# Reading a nanobody interface on an HPt domain

The surface covered by this nanobody is mostly helical, with aromatic and aliphatic side chains lying among charged and polar ones. It belongs to the target, an HPt domain-containing protein from Flavobacteriaceae.

Target sequence: MKEQAKLDYIDTIAGDDEVFRKKFIGILQSELPLEKAQYENNIVTGAYRAASENVHKIRHKINALGLDQSYEMAVQHESALRENDPSGHIPFMEVLDYMEYYLKTIRV

Starting nanobody (VHH, 116 residues): QLQLVESGGGLVQAGGSLRLSCTASGSVYVLGWFRQGPGKEREFVAYIFDSTDETYYADSVKGRFTISRDNAKNTLYLQMNSLKSEDTAVYYCAAVSEEYLREKVWGKGTRVTVSS

The two are predicted to dock like this:
Amino acid sequence: MKEQAKLDYIDTIAGDDEVFRKKFIGILQSELPLEKAQYENNIVTGAYRAASENVHKIRHKINALGLDQSYEMAVQHESALRENDPSGHIPFMEVLDYMEYYLKTIRV
Amino acid sequence: QLQLVESGGGLVQAGGSLRLSCTASGSVYVLGWFRQGPGKEREFVAYIFDSTDETYYADSVKGRFTISRDNAKNTLYLQMNSLKSEDTAVYYCAAVSEEYLREKVWGKGTRVTVSS
Repeated sequence: MKEQAKLDYIDTIAGDDEVFRKKFIGILQSELPLEKAQYENNIVTGAYRAASENVHKIRHKINALGLDQSYEMAVQHESALRENDPSGHIPFMEVLDYMEYYLKTIRV
Repeated sequence: QLQLVESGGGLVQAGGSLRLSCTASGSVYVLGWFRQGPGKEREFVAYIFDSTDETYYADSVKGRFTISRDNAKNTLYLQMNSLKSEDTAVYYCAAVSEEYLREKVWGKGTRVTVSS
């Protein structure tokens, strides 16, 4: 079964604070495309240590969206990048593309 | 595990000022202050968002309270001016940990009493 993003954890953090919820989601929406672009550039230029740092920051957003399997894959990809192994790049990009799509469907 | 330690609470006369501090033991994503007055539910006071330094305040404290932080000390501040008796509460620091972006972590609280 394909893993689906969810807002359950964000809703739990926010409770009934709609200002917080909207702002938290808005930050995810604005930051993810920038972090994705940084990561892609670091992969293309062979800067795998810097790419691993990008993955480290992005995995927290993966976690916030409840994507547990993708989070574990991101941790493994981060470790591989520290050893100059970019083999997890394609599946990681699929997760980032899905997250960006999902976040665009959310009105804030 | 993320821990939050508040300080700075005390007894102050109406119209006075206090500054609360909250020190975090680890990396945090979102930081804020909440309070619980006698016989009341815990309520939002102020937020500061890590990445943008944007601040948000409850209507009841706007213009009187200022949230700020010192990233070098991993510390959150709440400057409370023009205090009123209705500001009497236990004030709690709350944070979302970077490692646990699924729950809000709370400090033990610091008591503020505003006397007339």

Every structure and binding outcome here is computed, and none is measured. Each step compares a variant with the baseline, the best design so far. Numbering runs sequentially along each chain and follows no antibody scheme.

## 1. E54D+K104R

Binder Glu54 only grazes target Lys23, while binder Lys104 rests against target Ile13 and hydrogen-bonds to its backbone. The variant is predicted to bind about as tightly as the baseline, which stays. Asp54 gains packing and a salt bridge with Lys23; Arg104 keeps the hydrogen bond but loses the packing. The effects may cancel, or both may be small.

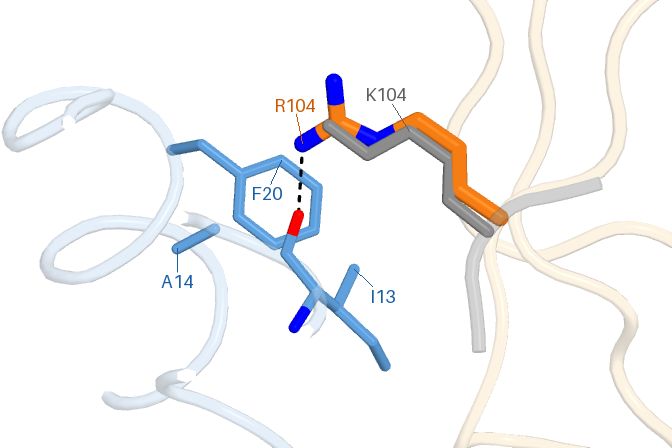
K104R beside target Ile13, Ala14 and Phe20, with the old side chain gray, the new one orange and target residues blue. Each close-up shows one of several predicted models, with close polar atoms joined by dashes; the description keeps to bonds found in a majority of the models.

## 2. Y56E

Binder Tyr56 lies against target Lys23. Set against the baseline, the variant is modelled as an equivalent binder and is not kept. Glu56 forms a salt bridge with Lys23, while binder Leu101 loses contact with target His60. Trading packing for a charge pair seems to bring no net gain.

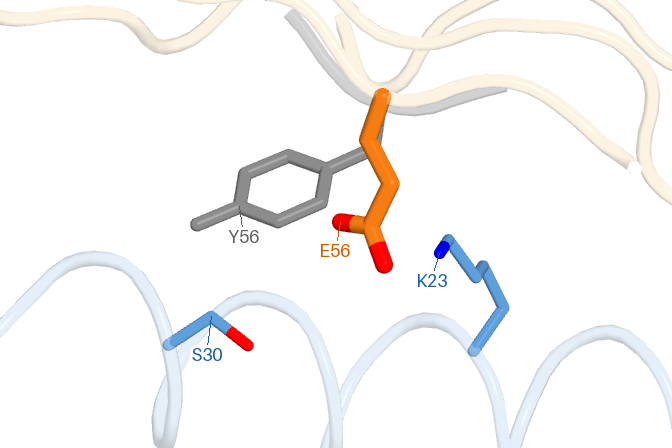
Y56E near target Lys23 and Ser30, with the old binder laid onto the new pose.

## 3. R102Y

Binder Arg102 packs against and hydrogen-bonds to target Tyr9 and Asn63, bonds to the Asn63 backbone, and forms a salt bridge with target Asp68. The binder with R102Y is a weaker predicted hit than the baseline. No reliable placement emerges, but tyrosine lacks the charge and multiple hydrogen-bond donors that probably sustain this network.

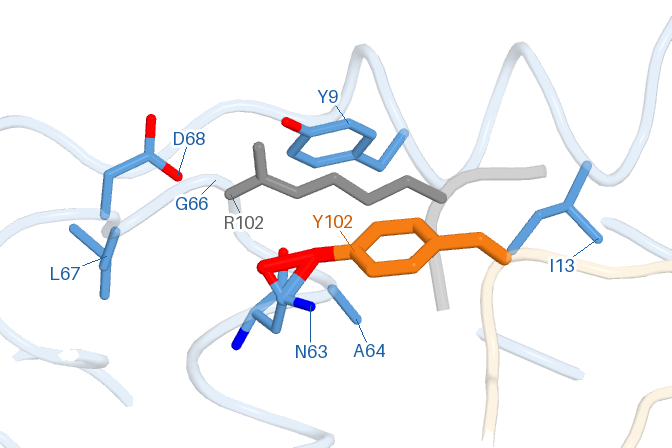
R102Y among target Tyr9, Asn63 and Asp68.

## 4. V30L+L101W

Binder Val30 touches target Phe20 and Phe24, and binder Leu101 touches target His60 and Ala64. Given both substitutions, the variant is expected to fall short of the baseline in binding. Its bound arrangement is uncertain. Larger side chains may crowd the interface, though neither can be blamed individually.

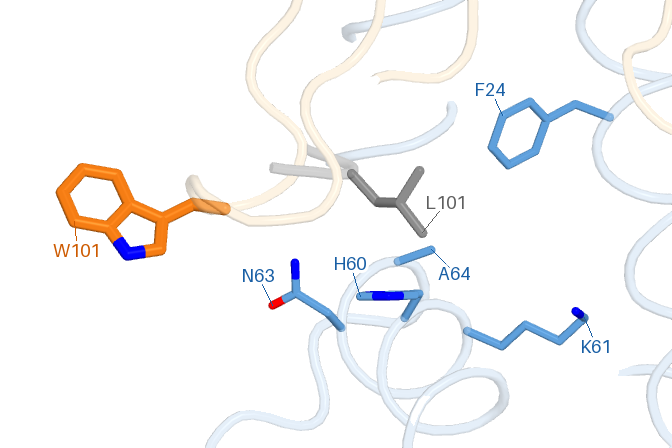
L101W laid onto the earlier pose, near target Phe24, His60 and Ala64.

## 5. L101N

This substitution changes only binder Leu101, the neighbour of target His60 and Ala64. Swap in asparagine and the nanobody ends up a weaker binder in the prediction. The new contacts cannot be trusted, but a polar amide is plausibly a poor replacement for leucine's nonpolar surface.

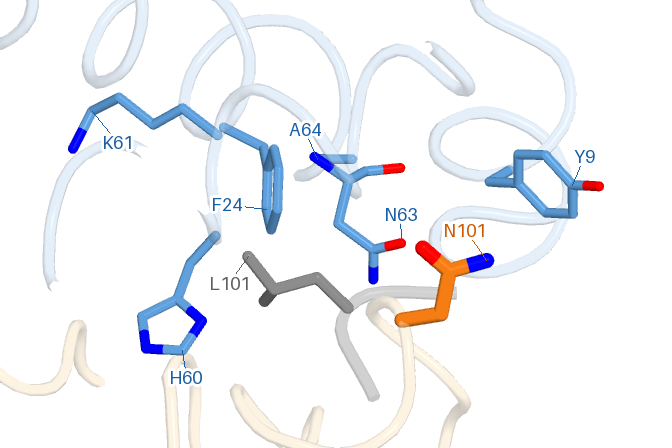
L101N laid onto the earlier pose, near target His60, Asn63 and Ala64.

## 6. R102I

Isoleucine replaces binder Arg102, the partner of target Tyr9, Asn63 and Asp68. Built from the baseline, this variant is computed to be the weaker binder. It has no dependable pose. With both an aromatic and an aliphatic replacement faring worse, this site appears to need arginine's polar interactions.

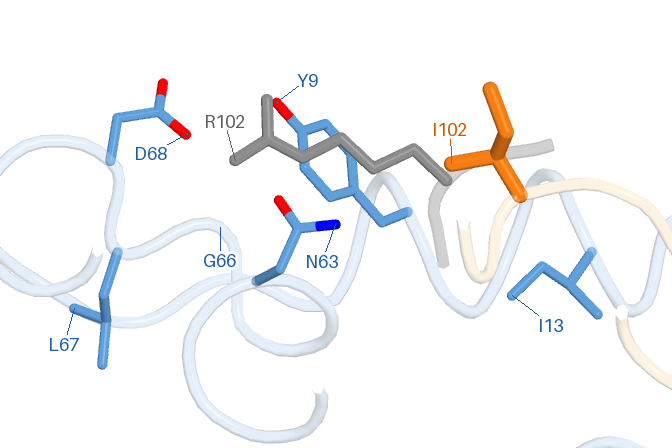
R102I beside target Tyr9, Asn63 and Asp68.

## 7. L101D

Binder Leu101, resting on target His60 and Ala64, becomes aspartate. The variant is predicted to bind less tightly than the baseline, which is still the starting design. Its placement is unresolved, but burying a carboxylate here would probably cost favorable interactions with water.

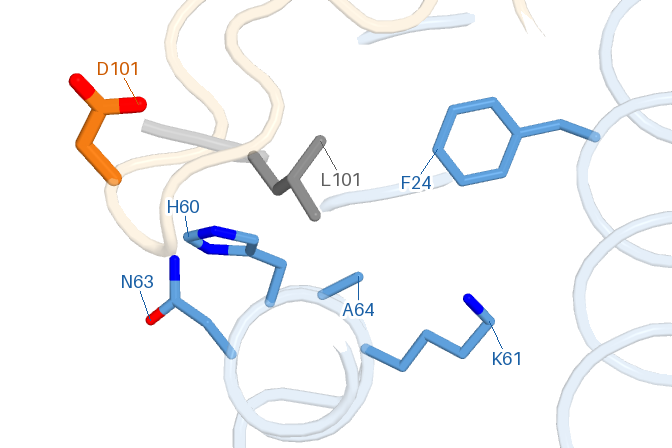
L101D laid onto the earlier pose, near target His60, Lys61 and Ala64.

## 8. Y29F+E54D

Binder Tyr29 touches target Phe24 and hydrogen-bonds to target Glu31; binder Glu54 scarcely reaches target Lys23. Set against the baseline, the variant is a stronger predicted binder, and both substitutions carry forward.

Phe29 gives up the hydrogen bond and contacts target Phe24 and Ile27, while Asp54 packs against Lys23 and forms a salt bridge with it. Elsewhere, binder Glu99 gains a backbone hydrogen bond to target His60, binder Tyr100 meets target Asn63, and binder Phe49 leaves Phe24. Nonpolar packing and the charge pair may both help; this step cannot separate them.

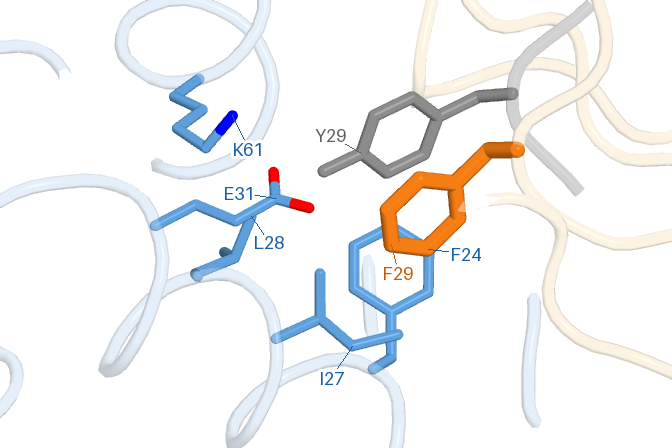
Y29F among target Phe24, Ile27, Leu28 and Glu31.

## 9. E99S+K104F

Binder Glu99 hydrogen-bonds to target His60, and binder Lys104 holds target Ile13 through packing and a bond to its backbone. The binder with E99S+K104F is a far weaker predicted hit than the baseline. No convincing pose results. Lost hydrogen bonds at either position could be responsible.

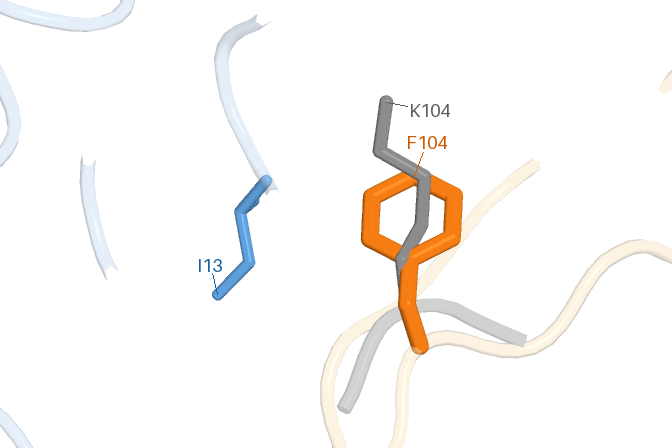
K104F laid onto the earlier pose, beside target Ile13.

## 10. L101N

In the current baseline, binder Leu101 touches target Phe24 as well as His60 and Ala64. Given L101N, the variant is expected to fall far short of the baseline in binding. Its geometry is again uncertain, and the likely cause is again the loss of hydrophobic packing.

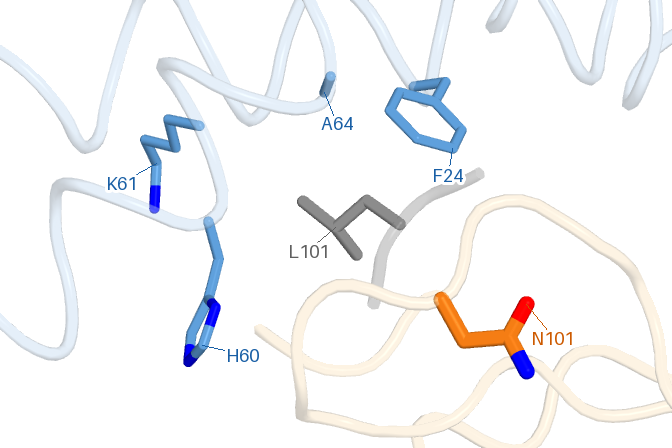
L101N laid onto the earlier pose, near target Phe24, His60, Lys61 and Ala64.

## 11. Y100N

Binder Tyr100 leans on target Asn63. Swap in asparagine and the nanobody ends up a far stronger predicted binder, becoming the new baseline. Asn100 hardly contacts Asn63. Binder Glu99 gains a hydrogen bond to target His56, while binder Glu98 now sits near the like-charged target Glu31. Removing the ring may let the loop settle better, but the contacts do not explain so large a gain.

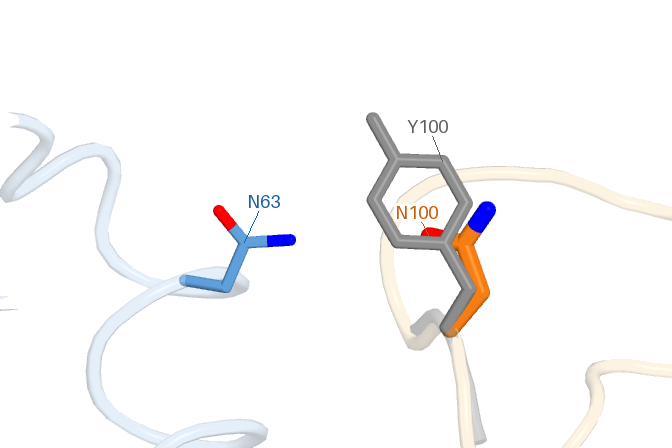
Y100N beside target Asn63.

## 12. E98R

Binder Glu98 holds a negative charge close to target Glu31, and arginine reverses that charge. Built from the baseline, the variant is computed to be the stronger binder and takes its place. Arg98 forms a salt bridge with Glu31, although it lies near the positive target Lys61. Binder Phe29 also gains contact with target Leu28, and binder Leu101 with target Phe24. Turning repulsion into attraction probably outweighs the new like-charge pairing.

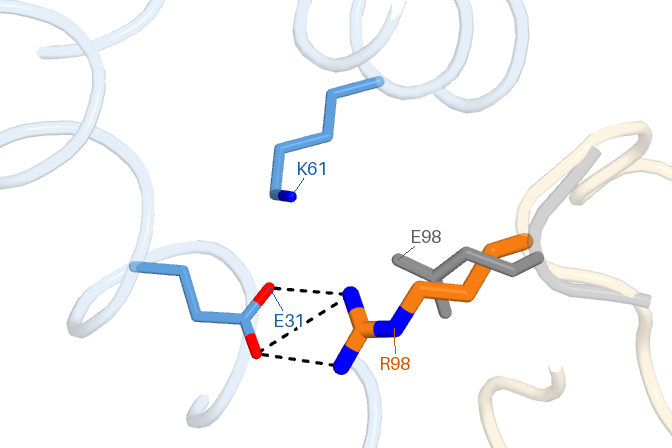
E98R with target Glu31 and Lys61.

## 13. F49R+R102F

Binder Phe49 covers target Phe20, Lys23 and Ile27, while binder Arg102 maintains its network with target Tyr9, Asn63 and Asp68. The variant is predicted to bind far less tightly than the baseline. It cannot be placed reliably. A charge on a largely nonpolar patch, a ring in a polar network, or both could explain the drop.

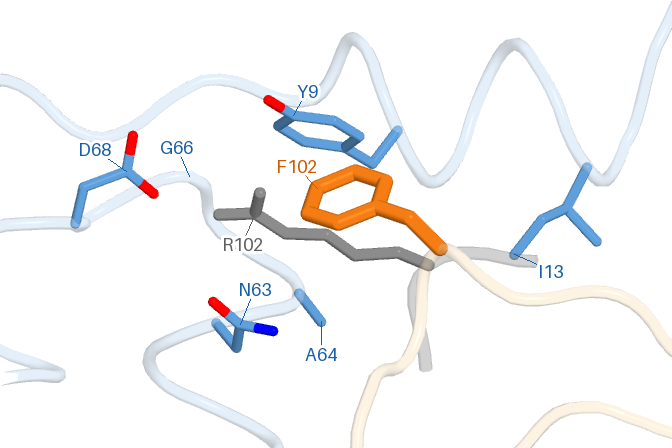
R102F laid onto the earlier pose, near target Tyr9, Asn63 and Asp68.

## 14. T52N+D54E

Binder Thr52 contacts target Lys23 and Ile27, and binder Asp54 both packs and pairs its charge with that lysine. Set against the baseline, the variant is modelled as a weaker binder. Asn52 merely brushes Lys23, Glu54 keeps only the salt bridge, and binder Ser51 loses its hydrogen bond to target Glu31. A looser fit is the likely cause, with either substitution possibly at fault.

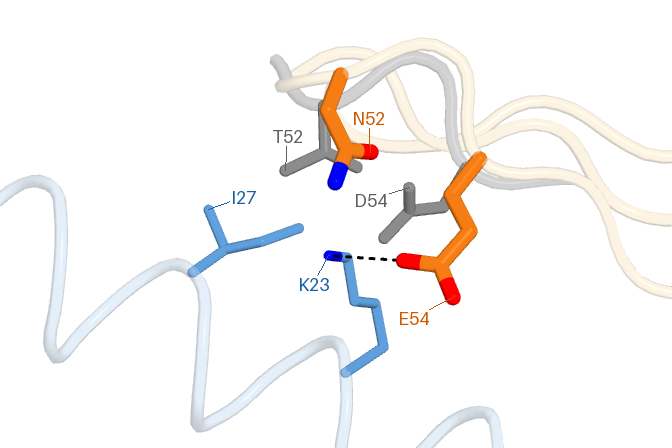
T52N+D54E beside target Lys23 and Ile27.

## 15. L101G

Binder Leu101 now sits among target Phe24, His60, Lys61 and Ala64. The binder with L101G is a far weaker predicted hit than the baseline. No trustworthy structure is available, but glycine presumably leaves a gap and makes the loop more flexible.

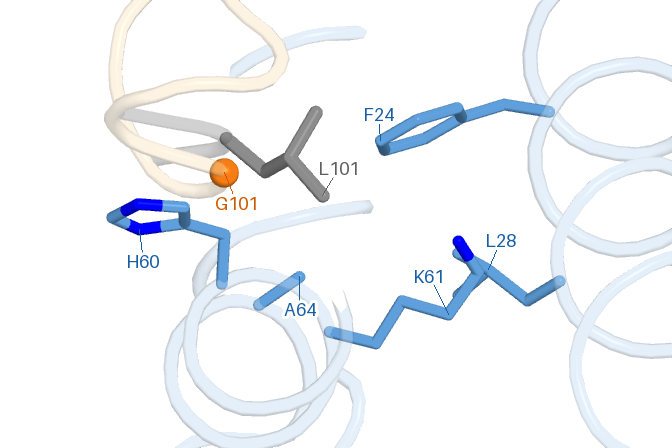
L101G among target Phe24, His60, Lys61 and Ala64.

## 16. F29Y

Binder Phe29 lies against target Phe24, Ile27 and Leu28. Given F29Y, which restores the starting residue, the variant is expected to fall far short of the baseline in binding. Tyr29 loses Leu28 without recovering its hydrogen bond to target Glu31, and binder Thr52 loses contact with target Lys23 and Ile27. This step isolates one hydroxyl group, which seems to disrupt packing in this background.

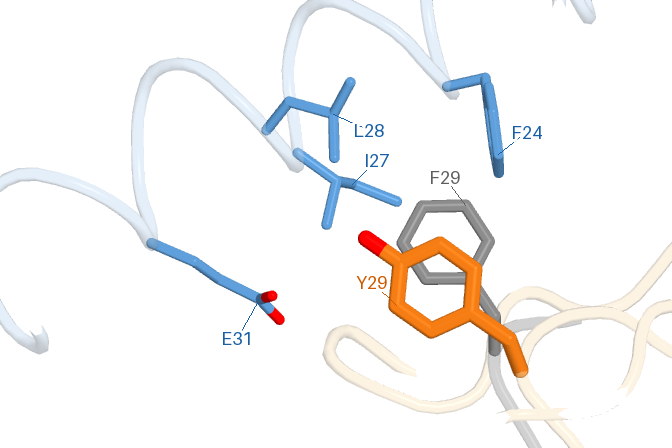
F29Y among target Phe24, Ile27, Leu28 and Glu31.

## What this target wants from a binder

The best design in the series comes from step 12 and carries Y29F+E54D+E98R+Y100N. It is predicted to bind far better than the start, with a confidently modelled interface.

Final sequence: QLQLVESGGGLVQAGGSLRLSCTASGSVFVLGWFRQGPGKEREFVAYIFDSTDDTYYADSVKGRFTISRDNAKNTLYLQMNSLKSEDTAVYYCAAVSRENLREKVWGKGTRVTVSS

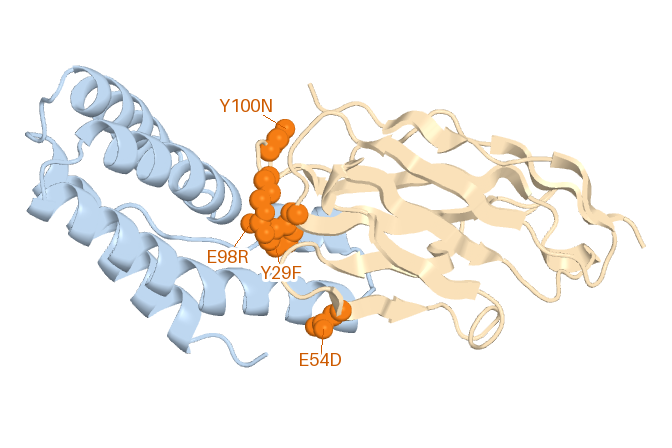
The final complex, with the target pale blue, the binder pale orange and side chains that differ from the start as orange spheres.

The predictions favor well-fitted nonpolar side chains over target Phe20, Phe24, Ile27 and Leu28. Binder position 29 prefers phenylalanine to tyrosine, and binder Val30 and Phe49 share this patch, though neither is varied alone. Binder position 101 favors leucine against target Phe24, His60 and Ala64.

Around that patch, they favor complementary charges: binder Arg102 with target Asp68, supported by hydrogen bonds to target Tyr9 and Asn63, and binder Arg98 with target Glu31. Binder position 100 does better with asparagine than tyrosine. Paired substitutions give less direct support for binder Thr52 and Asp54 at target Lys23, binder Glu99 at target His60, and binder Lys104 at target Ile13.

In the binder, the predictions argue against a polar residue or glycine at 101, an uncharged replacement at 102, an acid at 98, and enlarging 30 and 101 together. Nor do they reward every salt bridge: one that merely replaces packing, as at binder position 56, leaves expected binding about the same.